A binder for this site on a DUF2653 domain-containing protein had to cover hydrophobic side chains spread across helices, a strand and loops, while accommodating the acidic and basic groups among them. Burying such a surface is generally favorable only if its polar groups keep their water or find new partners.

Target sequence: METIKISEQELINALCIYIAEKRQVGPEEVLVELMYDDDYGFSAEVEVNGRQQILIQANLIEALRLLLDREYNVNPFAARLQLELDDEEGIYALAKFNNSDD

Starting minibinder, 91 residues: SNKTLEEIIELVKKGGESQLEEILEVLYNFAEENGIGYPRQEPYDVEDAYFQIESILLLILMVVAGEALSYTPEEIYELKKEAMEKNKKNR

Predicted starting complex, target first:
């Protein structure tokens, strides 16, 4: 089993790219703040051109699959994606691939 | 509000631009009935309404189709994609 660790900064960058495509703006125009809440789980607040919206875990997973497809050149659907919260690492993700002969 | 998942998907596919607020409300209510939390947000414009519909539809599919009906992530993505494409064609 291979595991790719996607850091907090890399996740933020992935969300910038994901939203930039949806909103047809440059990634540098997207502001992202990752969040965790016991009731809603992982989420992000994004801001584009002074407009704010909340991204839910489904959006975060979609952005991660885009990252895997474009930057890692792997099958994005072969990964189990897991968001994590750590006091030192922040909010990061693990992409776990079951490519071994088990 | 006692719609099935298939009826939710069909509602999205058959709807169009004039029904986006109605579709979004139905999706919010379906999510709530299934214990799925989503912070309700007023869409800024038509494009934001499409984004919100797509986002909550995907969450519903991940929870209901993925967990309860054993759909694969790829199948879930394709269901969402097809529904949104058909909805946008009805503009």
């Amino acid at each position: 089993m291979e595991t790719i660790k996607i850091s907090e900064q890399e996740l933020i960058n992935a969300l910038c790219i994901y939203i930039a495509e949806k909103r047809q703006v440059g990634p540098e125009e997207v502001l992202v703040e990752l969040m965790y809440d016991d009731d809603y789980g992982f989420s992000a607040e994004v801001e584009v051109n002074g407009r704010q919206q909340i991204l839910i875990q489904a959006n975060l997973i979609e952005a991660l699959r885009l990252l895997l497809d474009r930057e890692y050149n792997v099958n994005p659907f072969a990964a189990r994606l897991q968001l994590e919260l750590d006091d030192e690492e922040g909010i990061y993700a693990l992409a776990k691939f079951n490519n071994s002969d088990d | 509000s006692n719609k099935t998942l298939e009826e939710i998907i069909e509602l999205v596919k058959k709807g169009g631009e004039s029904q986006l607020e109605e579709i979004l409300e139905v999706l919010y209510n379906f999510a709530e009935e299934n214990g799925i939390g989503y912070p309700r947000q007023e869409p800024y414009d038509v494009e934001d309404a499409y984004f919100q519909i797509e986002s909550i539809l995907l969450l519903i599919l991940m929870v209901v189709a993925g967990e309860a009906l054993s759909y694969t992530p790829e199948e879930i993505y394709e269901l969402k994609k097809e529904a949104m494409e058909k909805n946008k064609k009805n503009r």

Every structure and binding outcome here was computed, and nothing was measured. At the start, a binder loop ran along the target strand around R51 to I54, binder helix 3 crossed the middle of the site, and binder helix 4 reached target F77. Each mutant was made from, and compared with, the best design so far, called the incumbent.

## Mutant 1: F51W

Under F51W, predicted affinity for the target fell sharply. Binder F51, on helix 3, had nestled among target Y18, K22, Q53 and L55. With tryptophan, no reliable bound arrangement emerged, suggesting that the larger ring did not fit.

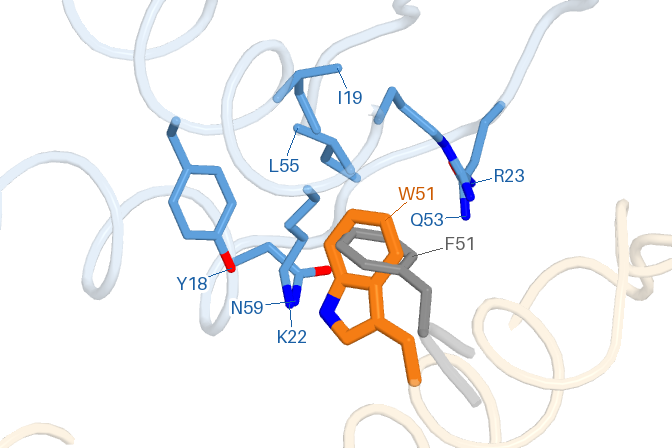
F51W near target Y18, K22, Q53 and L55, with the old side chain gray, the new one orange and target residues blue. In every panel, a dashed line is a polar contact in that particular model; only those that persist from model to model count as bonds in the text.

## Mutant 2: E54W

When E54W was applied, binding was expected to weaken greatly. Binder E54, on helix 3, had sat near the like charge of target E62. Tryptophan removed that pairing, but the complex could no longer be modelled with confidence, perhaps because a bulky ring suited these charged surroundings poorly.

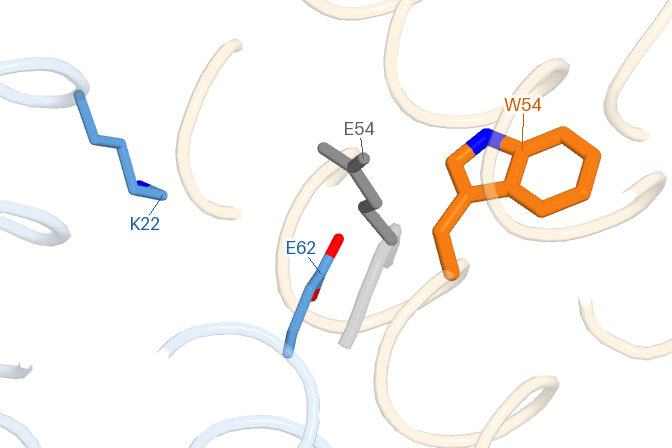
E54W beside target K22 and E62.

## Mutant 3: E47K/E74D

After E47K/E74D, the binder was predicted to bind far more loosely. On helix 3, E47 had no consistent partner, and lysine only grazed target R23. On helix 4, E74 had rested against target F77, a contact the shorter aspartate lost. Either replacement could have been responsible.

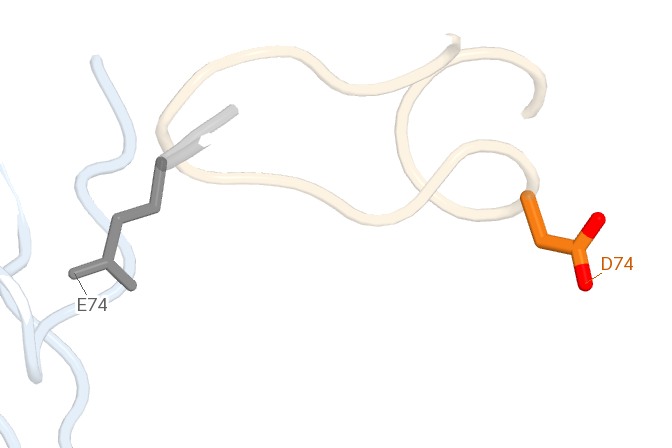
E74D, with the old binder overlaid on the new pose and no target residue near enough to draw.

## Mutant 4: L58H

In terms of predicted binding, L58H made the design far inferior to the incumbent. Binder L58, on helix 3, had lain against target A58 and E62, whereas histidine left the binder's placement uncertain. A rigid, polar ring was probably a poor substitute for aliphatic packing.

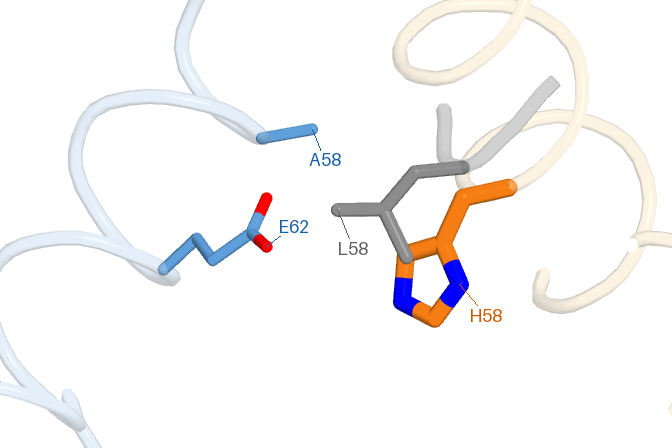
L58H beside target A58 and E62.

## Mutant 5: Y44N/E54D

Modeling suggested that, upon Y44N/E54D, the binder lost much of its affinity. In the binder loop, asparagine kept tyrosine's contact with target R51 but lost its hydrogen bond to the backbone of target Q52. Binder D54 gained a salt bridge to target K22 while staying near target E62. The two effects could not be separated.

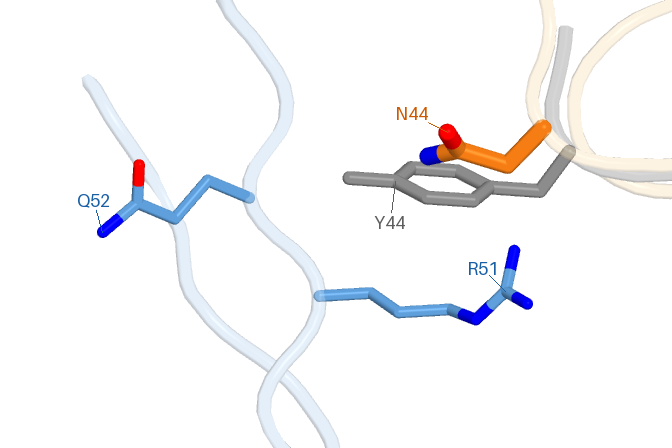
Y44N beside target R51 and Q52.

## Mutant 6: P73I

Under P73I, computed affinity went down. Binder P73, on helix 4, had only brushed target R65 and F77, and isoleucine pressed against both. The added contact did not explain the loss.

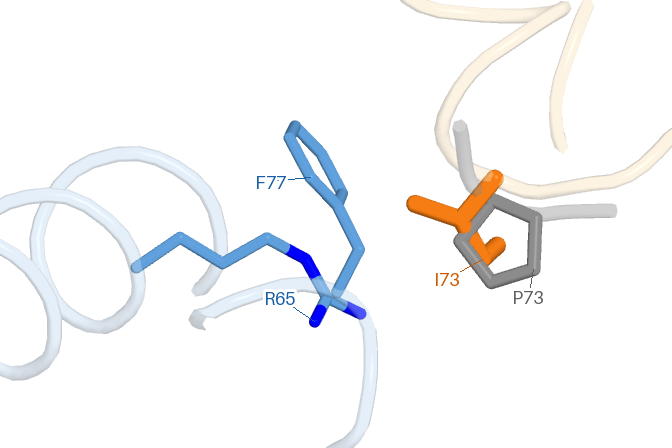
P73I beside target R65 and F77.

## Mutant 7: Y44D

When Y44D was applied, the hold on the target was predicted to weaken greatly. Aspartate stayed against target R51 and formed a salt bridge with it, but the hydrogen bond to target Q52 disappeared. Charge pairing apparently could not replace that bond and tyrosine's broad ring.

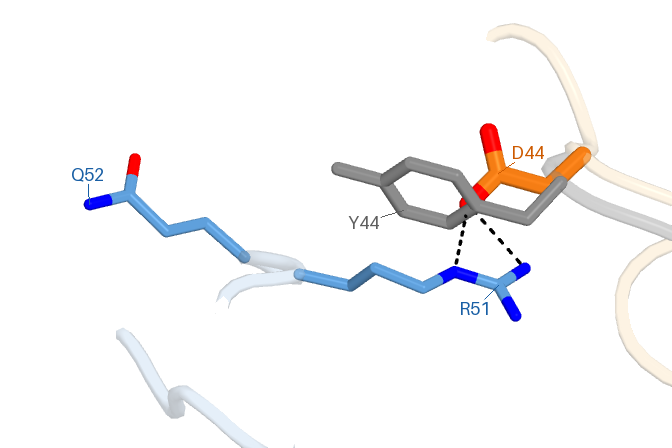
Y44D beside target R51 and Q52.

## Mutant 8: K14E

After K14E, the binder was expected to bind about as before. Neither side chain at this helix 1 position engaged the target consistently, which probably explained why the charge reversal was tolerated. It was not carried forward.

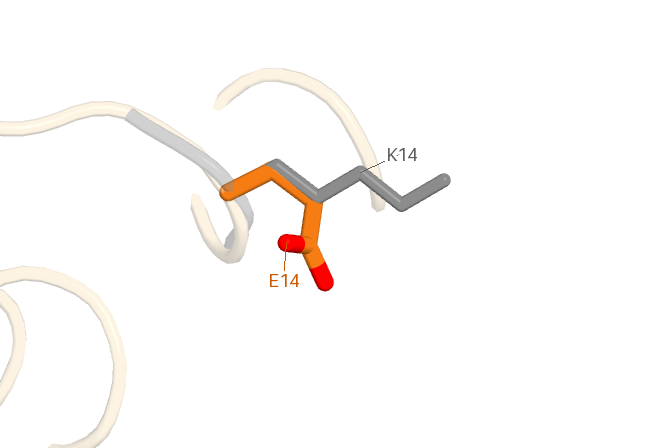
K14E, with no target residue near enough to draw.

## Mutant 9: Y44L

In modelled binding to the target, Y44L left the design inferior to the incumbent. Leucine lay against target R51 and made a backbone hydrogen bond to it, but the bond to target Q52 was lost, as was binder F51's contact with target Q53. The penalty was smaller than with aspartate, possibly because leucine preserved more nonpolar bulk.

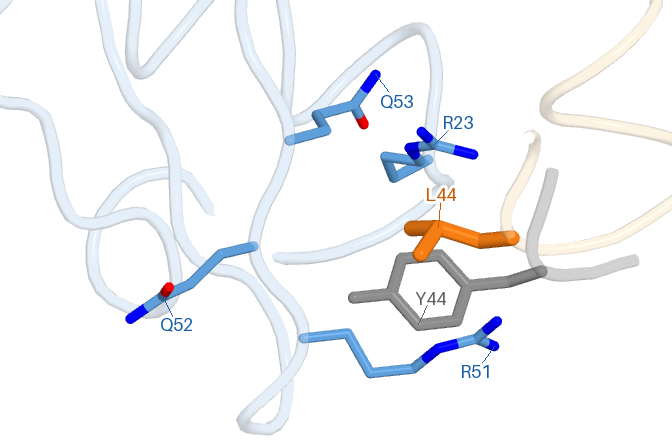
Y44L among target R23, R51, Q52 and Q53.

## Mutant 10: D48E

Modeling suggested that D48E cost the binder affinity. On helix 3, D48 had formed a salt bridge with target R23 and a hydrogen bond with target Q53. Glutamate paired with target R51 instead, while binder Y44, D45 and L59 lost their respective links to target Q52, R51 and A58. One extra methylene seemed to redirect the whole polar network.

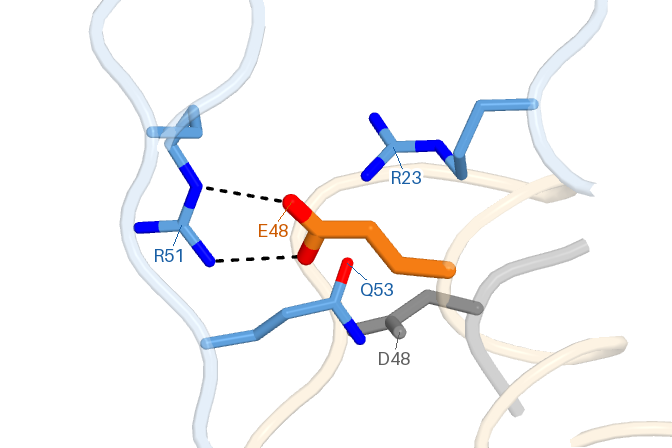
D48E among target R23, R51 and Q53.

## Mutant 11: L58M

Under L58M, predicted affinity went up, and this mutant became the incumbent. Methionine touched target A58 and E62 as leucine had, and the only new proximity was a like-charge one, between binder K80 and target K22. The contacts left the gain unexplained, although a flexible nonpolar chain may have fitted better than leucine or histidine.

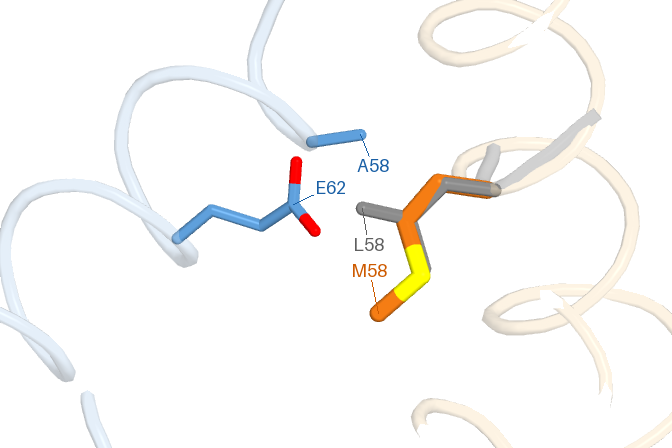
L58M beside target A58 and E62.

## Mutant 12: G37K/A68K

When G37K/A68K was applied, binding was expected to strengthen, and both replacements were kept alongside L58M. Binder G37, in the loop, had scarcely reached target D39 and Y40, whereas lysine settled against both. Position 68 on helix 3 had no lasting target contact before or after. K37 was thus the more plausible contributor, but neither replacement was tested alone.

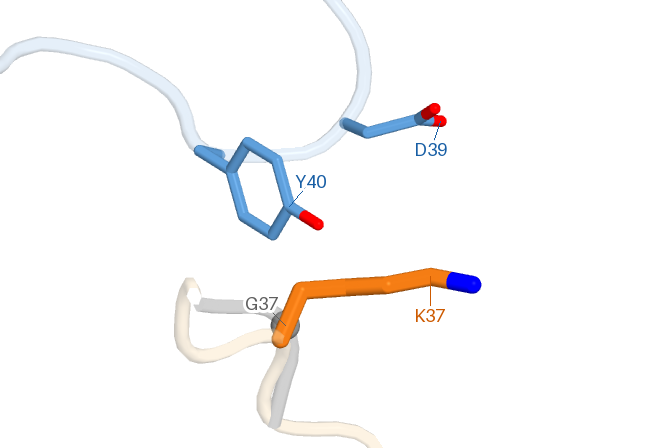
G37K beside target D39 and Y40.

## Mutant 13: K37I

After K37I, the binder was predicted to bind far more loosely than the new incumbent. Lysine's contacts with target D39 and Y40 gave way to a complex with no dependable geometry. Since both glycine and lysine had been tolerated, isoleucine's branching next to the backbone may have strained the loop.

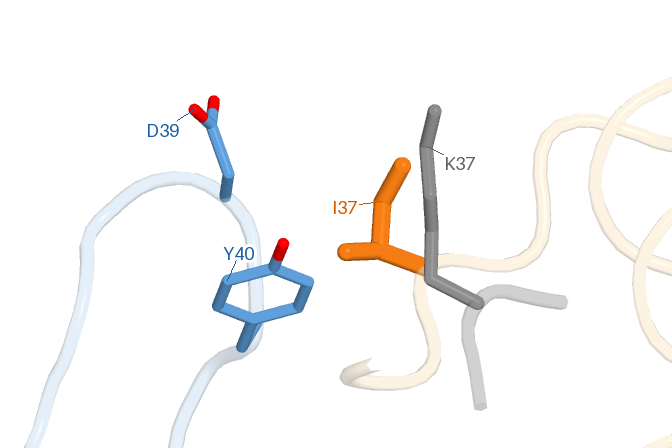
K37I beside target D39 and Y40.

## Mutant 14: F51V

In terms of computed binding, F51V put the design far below the incumbent. Phenylalanine had contacted target Y18, I19, K22, Q53 and L55, but valine merely skimmed target R23 and Q53. Binder D48 also lost its hydrogen bond to target Q53. Together with F51W, this suggested a pocket sized for phenylalanine.

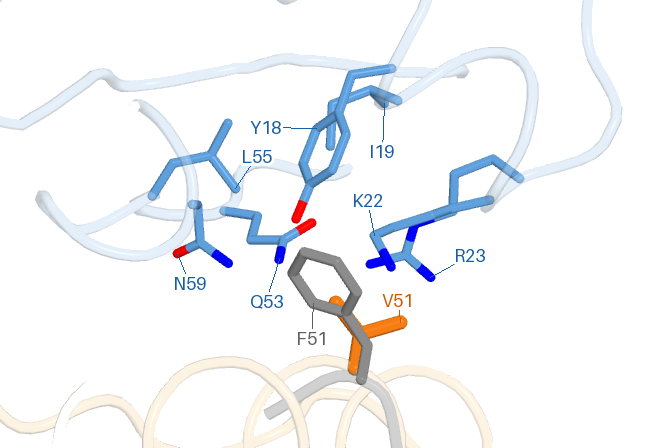
F51V among target Y18, I19, K22, R23, Q53 and L55.

## Mutant 15: E74I

Modeling suggested that, upon E74I, the binder retained its affinity. Isoleucine kept glutamate's contact with target F77, although binder F51 slipped from target Y18 and I19. Negative charge therefore seemed dispensable at position 74, but the replacement was not adopted.

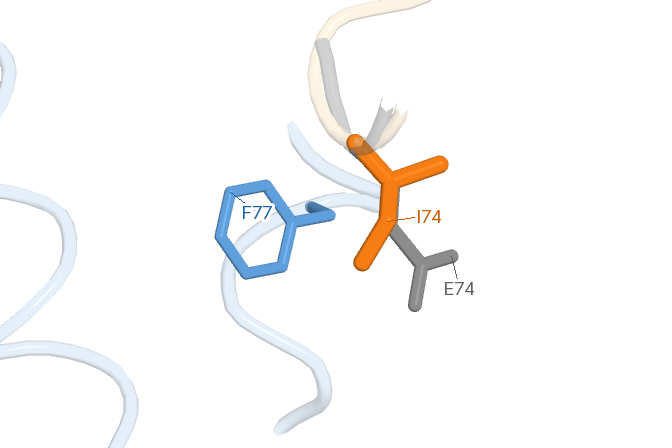
E74I beside target F77.

## Mutant 16: Y44P

Under Y44P, predicted affinity dropped steeply, and no trustworthy complex was obtained. Proline lacked the aromatic ring that had lain on target R51 and could donate no hydrogen bond to target Q52. Its constrained backbone may also have distorted the loop.

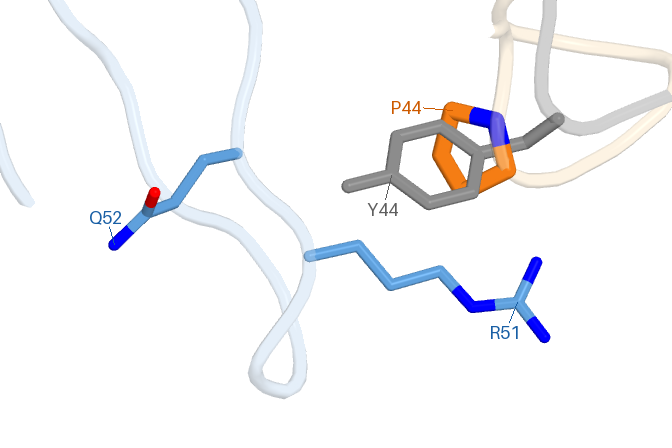
Y44P beside target R51 and Q52.

## Mutant 17: M62L

When M62L was applied, modelled binding weakened greatly. Binder M62, on helix 3, had spanned target A58 and I61, but leucine reached only the alanine. Binder M58 and L59 also lost contact with target E62 and A58, respectively. The shorter, branched chain probably unsettled this face of the helix.

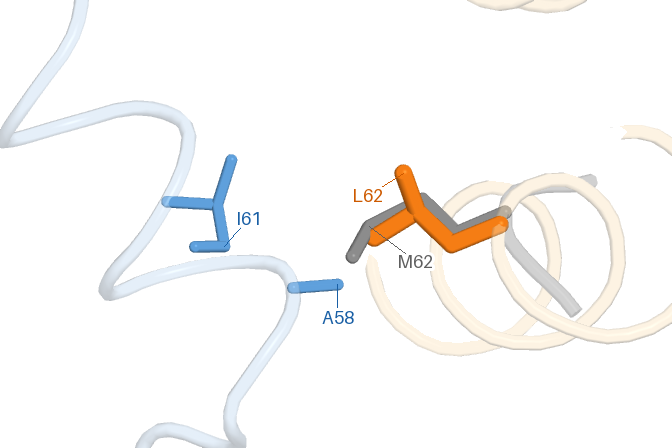
M62L beside target A58 and I61.

## Mutant 18: Y38I

After Y38I, the binder was predicted to bind more tightly, and the replacement was kept. Binder Y38, in the loop, had rested on target I56, whereas isoleucine made only glancing contact with target Y40 and I56. These lighter contacts did not account for the gain, though the smaller side chain may have let its neighbors settle.

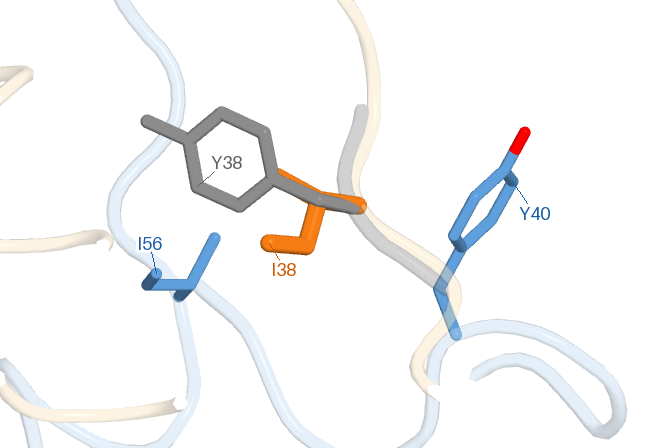
Y38I beside target Y40 and I56.

## What the target favored

The best design carried G37K/Y38I/L58M/A68K. It had a confidently modelled interface and ranked far above the start in predicted binding.

Final sequence: SNKTLEEIIELVKKGGESQLEEILEVLYNFAEENGIKIPRQEPYDVEDAYFQIESILMLILMVVAGEKLSYTPEEIYELKKEAMEKNKKNR

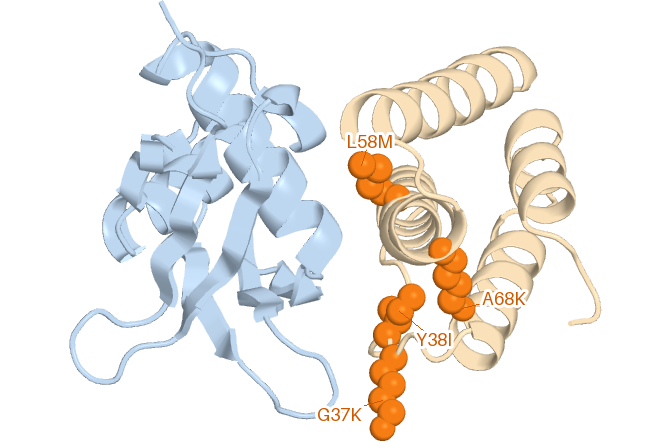
The final complex, with the target pale blue, the binder pale orange and side chains that differ from the start as orange spheres.

On binder helix 3, the predictions favored phenylalanine at 51 for the pocket around target Y18 and L55, a short acid at 48 for target R23 and Q53, and flexible methionines at 58 and 62 over target A58, I61 and E62. In the binder loop, they favored tyrosine at 44 against the target strand and isoleucine over tyrosine at 38. Lysine at 37, introduced together with K68, ended in a salt bridge with target D39.

Binder P39, Q41, D45, S55, L59, Y77 and K80 also contributed contacts but were never varied, while position 74 accepted glutamate or isoleucine against target F77. The predictions argued against resizing binder F51, lengthening D48, replacing Y44, or placing tryptophan at 54, histidine at 58, leucine at 62 or isoleucine at 37 or 73. Overall, they favored a close side-chain fit and an intact hydrogen-bond network over new salt bridges gained at their expense.